User: The target is a HicB family antitoxin from a type II toxin-antitoxin system, possibly a single domain of it. What site does this antibody Fv face?

Target: MRKLTCYAWGRPGDWEAICVDYDLPAQGETLDEVRRELADAVDTYLEYVADLPASERQAFLNRKAPLSLRLRLSLESKASQVLTALRLTSDRGGLARARFVVTPTA

Starting design: VH: QVQLKQSGPGLVAPSQSLSITCTVSGFSLKRYEVSWVRQPPGKGLEWLGVIWPGGNALYNSALKSRLTISKDNSKSQVFLKMNSLQSEDTARYYCASSEFGGTEFDYWGQGTSVTVSA VL: DVLMTQSPLSLPVSLGDQASISCRSSQSNLFGDLSNYLEWYLQKPGQSPKLLIYKVSNRASGVPNRFSGSGSGTDFTLKISRVEAEDLGVYYCFQRPVVRYTFGGGTKLEIK

Folding the sequences together gives this model.
């Protein structure tokens, strides 16, 4: 099973996430909810792709978020981790950030 | 030939709910996502939300608590429901479609004019 | 929140002129705007919006080559090399970063 790279960010009550390997977004009220919603979106996407003609499937399996977005999310996630490790706690523009992995359920 | 045809009430009392139906033809809701967009009189466009082929929905975060988007694939219909209407919700409401995996609204409904009288 | 600011709000032109319309997205410091997709729509009077440009610079099917889009980051531009009467109307930029799908405020292209 492929491990998919995902990012989330938000405030209490207003979370967003993206799976960058398929350019799939989700929203939720909590980090746990947005992670579940994104996992469900991935499973839905892969069911949709399985229904496509075989000649079309590879384009959707290779449909990544833009490179500039992937780089920005990676850098912002690393910056957040560094601030947390230094006990500076991001100085909070009001956004928490997380990087996580989704594994499709098949 | 792709078409999006809208139906729903034109006049709504304050604090009531709005329901609009977008009936699509020429494509399958299993392959297309549908968004809702509104335009208050004399003002610009505001995105409200989208429903994906699998039935998951995303919403404008400022309006999320009042919006529900759903669909019936067998009837080729997408539904917008908005609760607790106020005068500032007076607008023309559009549905618009894009191919799933695409990034753009290729086809638009004719719009539904909704007036919320004070 | 991400805001899309268009300028000018109104652009009076003569037929045959060049026109240039700007769109800027807002961003925050460490947690700024994550959008890389920008679209342009034209809404003629009494009509639904129609797609002109997607992914910053790609013309939609049937859109004349006098329309061109450019830009990156937070600043984007739509140019019309020679304005024709059929180009008049309100132009909207639209961004689809992740969940914050947002239209710009609009630019009315009109004859002097």
């Amino acid at each position: 099973m492929r491990k998919l790279t995902c990012y989330a960010w938000g405030r209490p009550g207003d979370w967003e996430a993206i799976c960058v390997d398929y350019d799939l977004p989700a929203q939720g009220e909590t980090l746990d909810e947005v992670r579940r919603e994104l996992a469900d979106a991935v499973d839905t996407y892969l069911e949709y792709v399985a229904d496509l003609p075989a000649s079309e499937r590879q384009a959707f399996l290779n449909r990544k978020a833009p490179l500039s977005l992937r780089l920005r999310l990676s850098l912002e996630s690393k910056a957040s981790q560094v601030l947390t490790a230094l006990r500076l706690t991001s100085d909070r523009g009001g956004l928490a950030r997380a990087r996580f992995v989704v594994t499709p359920t098949a | 030939q792709v078409q999006l045809k809208q139906s729903g009430p034109g006049l709504v009392a304050p604090s009531q709910s709005l329901s609009i139906t977008c009936t699509v033809s020429g494509f399958s809701l299993k392959r297309y996502e549908v968004s809702w967009v509104r335009q208050p009189p004399g003002k610009g466009l505001e995105w409200l939300g989208v429903i994906w082929p699998g039935g998951n929905a995303l919403y404008n975060s400022a309006l999320k608590s009042r919006l529900t988007i759903s669909k019936d694939n067998s009837k080729s219909q997408v539904f917008l429901k908005m609760n607790s209407l106020q005068s500032e919700d007076t607008a023309r409401y559009y549905c618009a479609s894009s191919e799933f995996g695409g990034t753009e609204f290729d086809y638009w409904g004719q719009g539904t004019s909704v007036t919320v009288s004070a | 929140d991400v805001l899309m600011t268009q300028s000018p709000l109104s652009l009076p032109v003569s037929l045959g002129d060049q026109a240039s319309i700007s769109c800027r997205s807002s961003q925050s410091n460490l947690f700024g705007d994550l959008s890389n997709y920008l679209e342009w729509y034209l809404q003629k009077p009494g009509q639904s919006p129609k797609l002109l440009i997607y992914k910053v610079s790609n013309r939609a099917s049937g859109v004349p080559n006098r329309f061109s889009g450019s830009g990156s980051g937070t600043d984007f531009t739509l140019k019309i090399s020679r304005v024709e009467a059929e180009d008049l109307g309100v132009y909207y930029c639209f961004q689809r970063p992740v969940v914050r799908y947002t239209f710009g405020g609009g630019t009315k292209l009109e004859i002097k």

Advisor: The site spans helices, strands and loops, and mixes aromatic, aliphatic and charged side chains. All structures and outcomes here are computed predictions, not binding measurements. H: and L: mark the binder's heavy and light chains, while target residues have no prefix. Numbering runs sequentially along each chain.

User: Round 1 is H:R31->V, in CDR-H1. What happens?

Advisor: It is predicted to weaken binding greatly. The arginine forms a salt bridge with target E56, which a short, uncharged valine cannot make, and the variant has no reliable placement on the target. The starting design remains the running best.

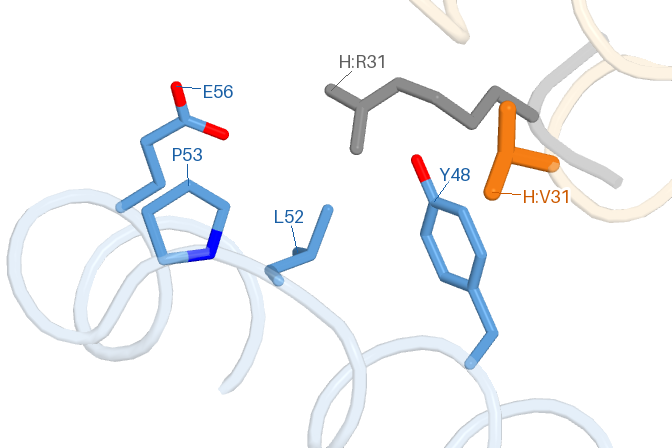
H:R31->V is shown near target Y48, L52, P53 and E56, with the old side chain gray, the new one orange and target residues blue. These views use one predicted model apiece and draw its polar contacts as dashes; the discussion ignores those that don't recur across predictions.

User: What about round 2, L:G32->E in CDR-L1?

Advisor: It ranks about the same and is not kept. The glycine only grazes target R72, and glutamate, despite its complementary charge, finds no lasting partner.

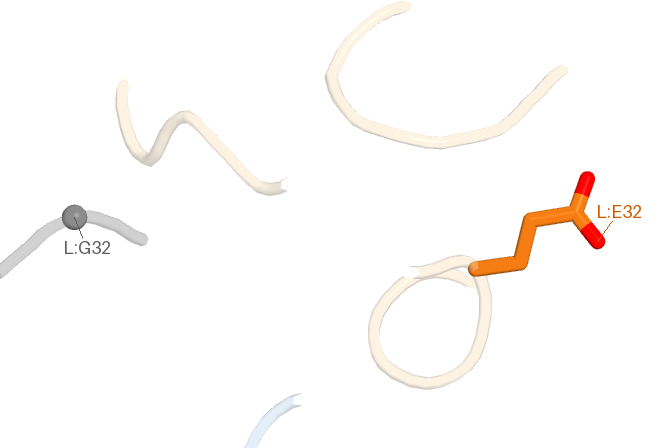
L:G32->E is shown with no target residue close enough to draw.

User: And L:F31->L, next door, in round 3?

Advisor: Predicted binding hardly changes, so the running best stands. Leucine rests against target R72, where phenylalanine has no steady contact. The pose shifts, adding hydrogen bonds from H:N56 to target E37 and from H:E99 to target Y48. It also brings L:R96 near target R63, and repulsion may offset those gains.

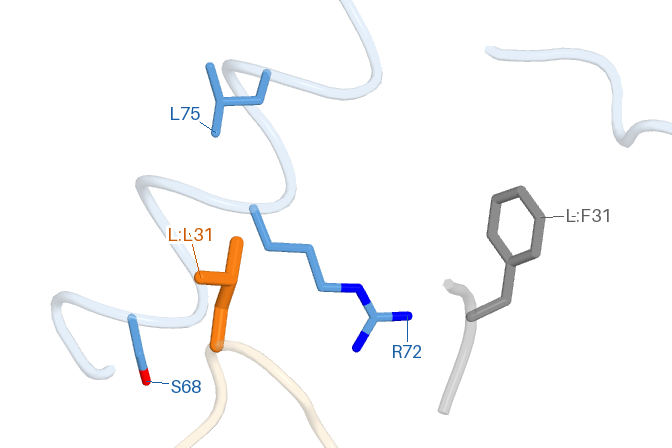
L:F31->L appears beside target S68, R72 and L75.

User: Round 4 combines L:G32->S/L:D33->K. How does it fare?

Advisor: This is a poorer predicted binder, and it is dropped. Both original residues brush target R72, while the variant cannot be placed with confidence. Lysine near that arginine may be unfavorable, but the two substitutions are not separated.

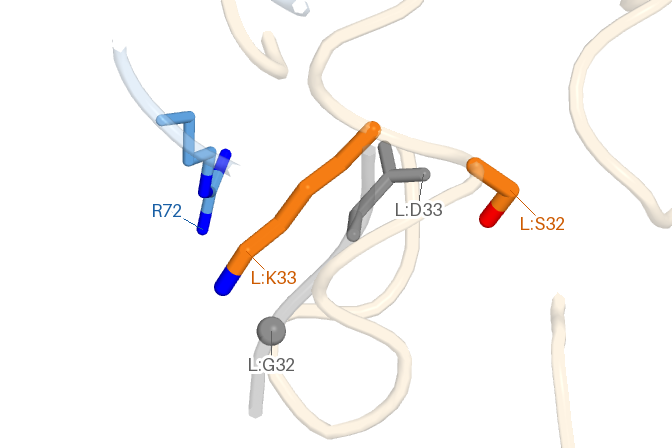
L:G32->S/L:D33->K is drawn with target R72.

User: What does L:F31->E/L:N36->L, also in CDR-L1, do in round 5?

Advisor: The modelled interaction stays about as strong, and neither substitution is kept. L:31 has no steady contact before or after. The new leucine, unlike the asparagine, lies against target P66, and L:V98 gains target L69, but this extra nonpolar contact brings no clear benefit.

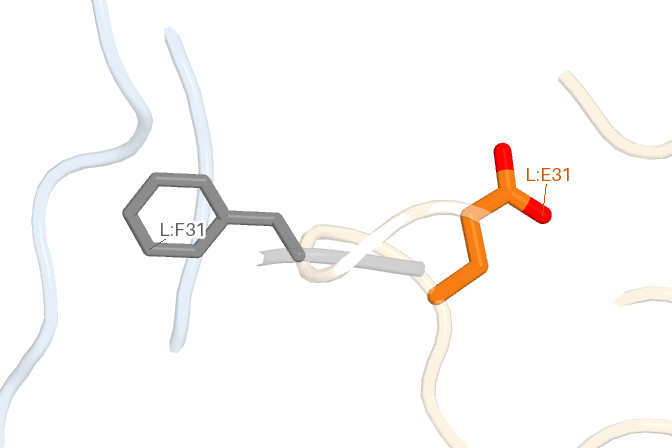
L:F31->E is shown without any target residue in drawing range.

User: Round 6 is L:D33->E. What follows?

Advisor: It ranks level with the running best, which stays. Aspartate barely reaches target R72, whereas the longer glutamate packs against target P66 and S68 and hydrogen-bonds to the backbone of target L67 and S68. L:Y37 also gains a hydrogen bond to target D23, and L:V98 meets target L69. These added contacts do not explain the flat result.

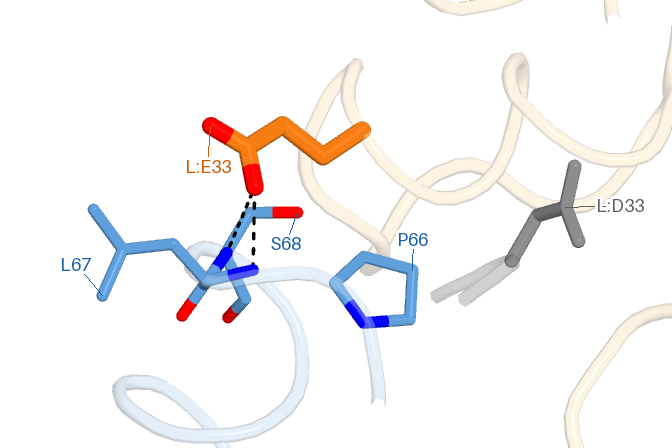
L:D33->E sits alongside target P66, L67 and S68.

User: How about L:L30->F/L:Y37->D, both in CDR-L1, in round 7?

Advisor: Predicted binding is essentially unchanged, so the pair is set aside. Leucine skims target E76 and R97, while phenylalanine settles on target A79. Aspartate, however, loses the tyrosine's packing against target P66, so a gain and a loss may cancel.

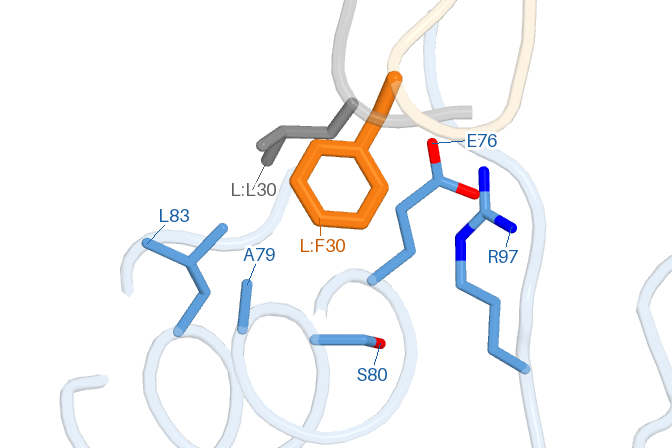
L:L30->F is shown among target E76, A79, S80, L83 and R97.

User: Round 8 moves to CDR-H2 with H:W52->Y. What is the result?

Advisor: It ranks much the same, and tryptophan stays. Either ring lies against target P25, suggesting that a smaller aromatic face serves this proline equally well.

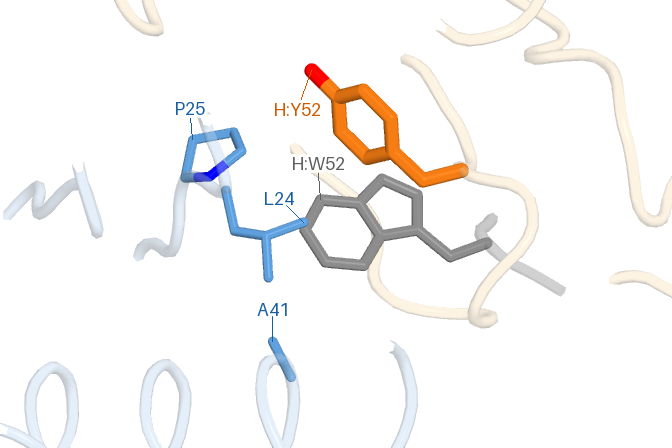
H:W52->Y appears with target L24, P25 and A41.

User: And L:L30->F alone, in round 9?

Advisor: It is a better predicted binder and becomes the running best. The leucine's glancing contacts give way to no steady contact for phenylalanine, so direct packing does not explain the gain. The pose shifts: H:N56 hydrogen-bonds to target E37, L:F31 meets target L71 and L:V98 meets target L69. Meanwhile, L:R100 loses its salt bridge to target D14 and its packing on target E16. The benefit may come from this repositioning, and the comparison suggests that L:Y37->D is a liability in round 7.

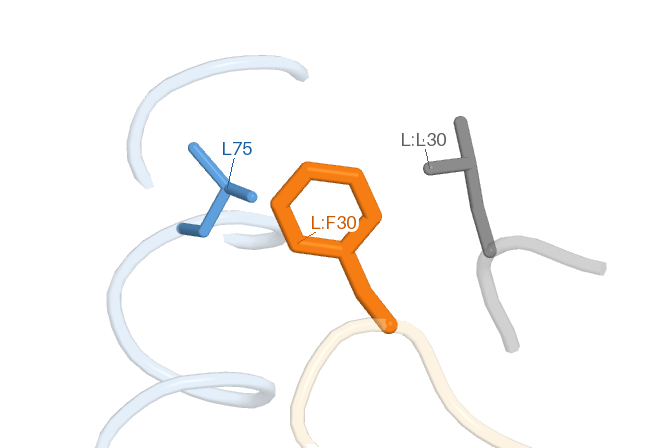
L:L30->F is drawn near target L75.

User: What does round 10, H:L58->D in CDR-H2, do?

Advisor: It is predicted to destabilize the complex severely and is rejected. Leucine covers target P25, A26 and Q27, and with aspartate no dependable pose emerges. The likely cost is losing nonpolar packing while putting a charge where it would have to shed water.

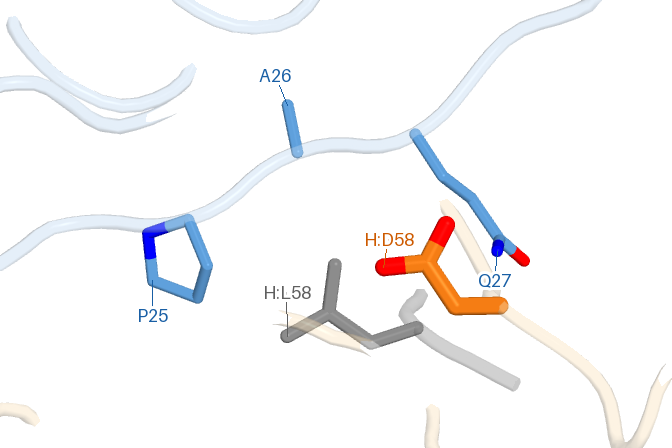
H:L58->D is shown against target P25, A26 and Q27.

User: Round 11 applies H:R31->V to the current running best. How does it go?

Advisor: It ranks far worse, so arginine stays. In this pose arginine leans on target Y48, and valine again leaves the placement uncertain. The long side chain therefore seems useful for its reach as well as its charge.

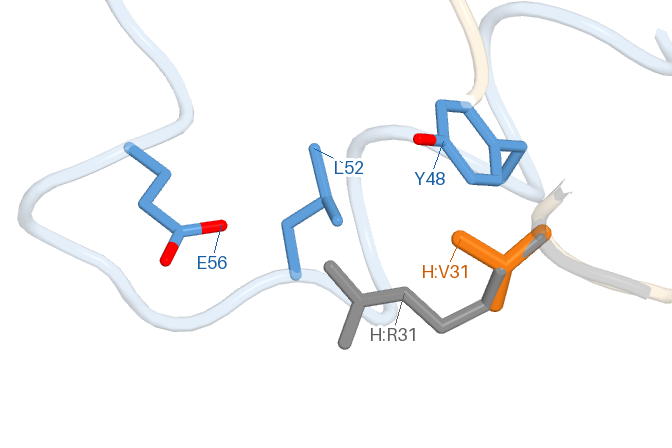
H:R31->V appears beside target Y48, L52 and E56.

User: What of H:R31->Q/L:G32->T in round 12?

Advisor: The modelled interaction gets weaker, and the pair is discarded. Arginine's packing on target Y48 dwindles to faint glutamine contacts with target Y48, L52 and E56. Threonine loses the glycine's slight touch on target S68. The valine results point toward the missing arginine, though either substitution could contribute.

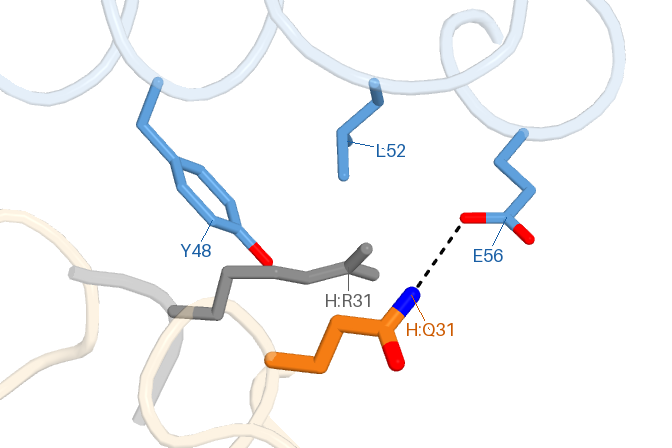
H:R31->Q is drawn with target Y48, L52 and E56.

User: Round 13 is L:V99->T, in CDR-L3. What changes?

Advisor: This is predicted to strengthen binding, and it is carried forward. Valine packs against target E16 and P25. Threonine is similar in size but carries a hydroxyl, and it keeps the E16 packing while adding side-chain and backbone hydrogen bonds to that residue. L:R100 regains its salt bridge to target D14 and packing on target E16, and L:N36 reaches target P66, although H:L58 slips off target P25. A hydrogen-bond donor appears to suit this acidic strand.

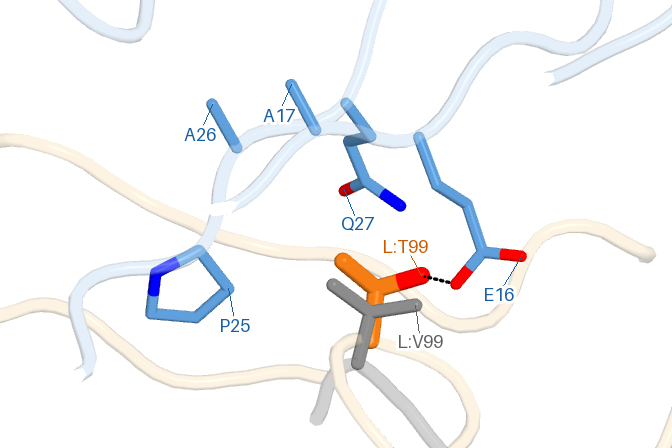
L:V99->T is shown with target E16, A17, P25, A26 and Q27.

User: And H:G54->A, in CDR-H2, for round 14?

Advisor: The ranking barely moves, so glycine remains. The added methyl turns a marginal contact with target T44 into packing, apparently too little to matter.

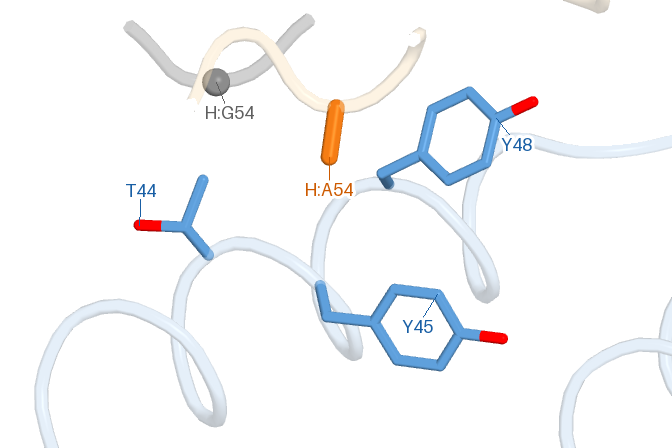
H:G54->A appears near target T44, Y45 and Y48.

User: Round 15 pairs H:G101->Y/L:N29->D, in CDR-H3 and CDR-L1. What is the outcome?

Advisor: The pair is predicted to stabilize the complex and joins the running best. Glycine only skirts target F60 and R63, whereas tyrosine sets its ring against target Y45. Aspartate just reaches target R72, where asparagine has no steady partner. Elsewhere, H:R31 packs against target L52 and H:N56 hydrogen-bonds to target D40, while L:F31 loses target L75. Aromatic packing is a plausible cause, but neither substitution is tested alone.

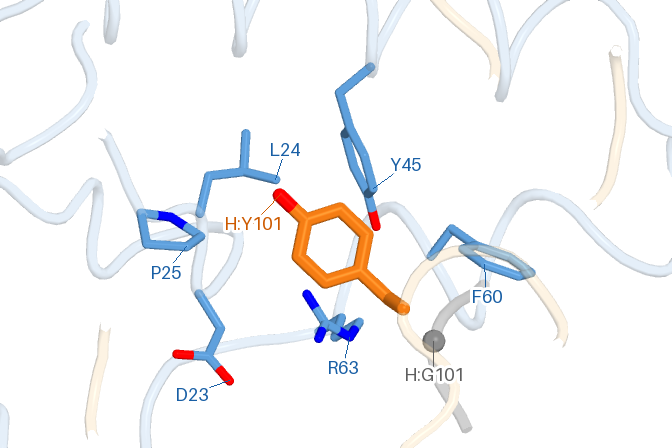
H:G101->Y is shown among target D23, L24, P25, Y45, F60 and R63.

User: Which design is best overall?

Advisor: The one carrying H:G101->Y/L:N29->D/L:L30->F/L:V99->T. It ranks far better than the start, and its interface is confidently predicted.

Final design: VH: QVQLKQSGPGLVAPSQSLSITCTVSGFSLKRYEVSWVRQPPGKGLEWLGVIWPGGNALYNSALKSRLTISKDNSKSQVFLKMNSLQSEDTARYYCASSEFYGTEFDYWGQGTSVTVSA VL: DVLMTQSPLSLPVSLGDQASISCRSSQSDFFGDLSNYLEWYLQKPGQSPKLLIYKVSNRASGVPNRFSGSGSGTDFTLKISRVEAEDLGVYYCFQRPVTRYTFGGGTKLEIK

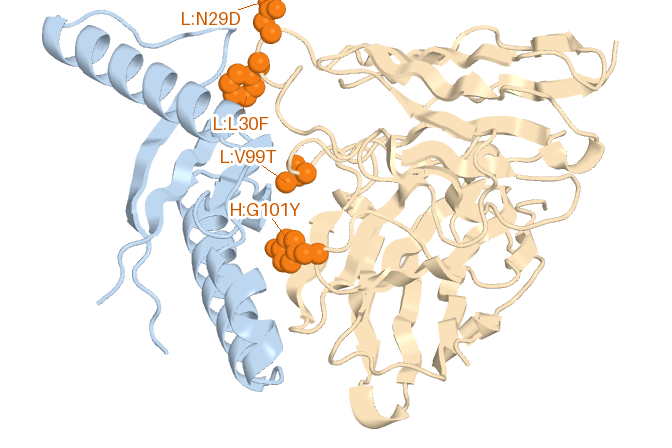
The whole final complex is shown with the target pale blue, the binder pale orange and side chains that differ from the start as orange spheres.

User: So what does this target want from a binder?

Advisor: The predictions favor a long, positive side chain at H:31, reaching target L52 and E56, and a nonpolar leucine at H:58 over target P25, A26 and Q27. Beside it, H:52 can be tryptophan or tyrosine, and the H:Y59 backbone bonds to target Q27. The aromatic H:F100 and H:Y101 meet target Y45, while H:N56 bonds to target D40 and T44.

On the light chain, they favor a small hydrogen-bond donor at L:99 beside the positive L:R100, facing the acidic target D14 and E16. Phenylalanine is preferred over leucine at L:30, and in the final model it joins L:F31 and L:V98 around target W9.

They disfavor valine at H:31 and aspartate at H:58 most strongly. Glutamine at H:31, lysine at L:33 and aspartate at L:37 are also suspect, though each appears only in a pair. Extra CDR-L1 contacts often leave predicted binding unchanged, so they are no reason on their own to keep a substitution.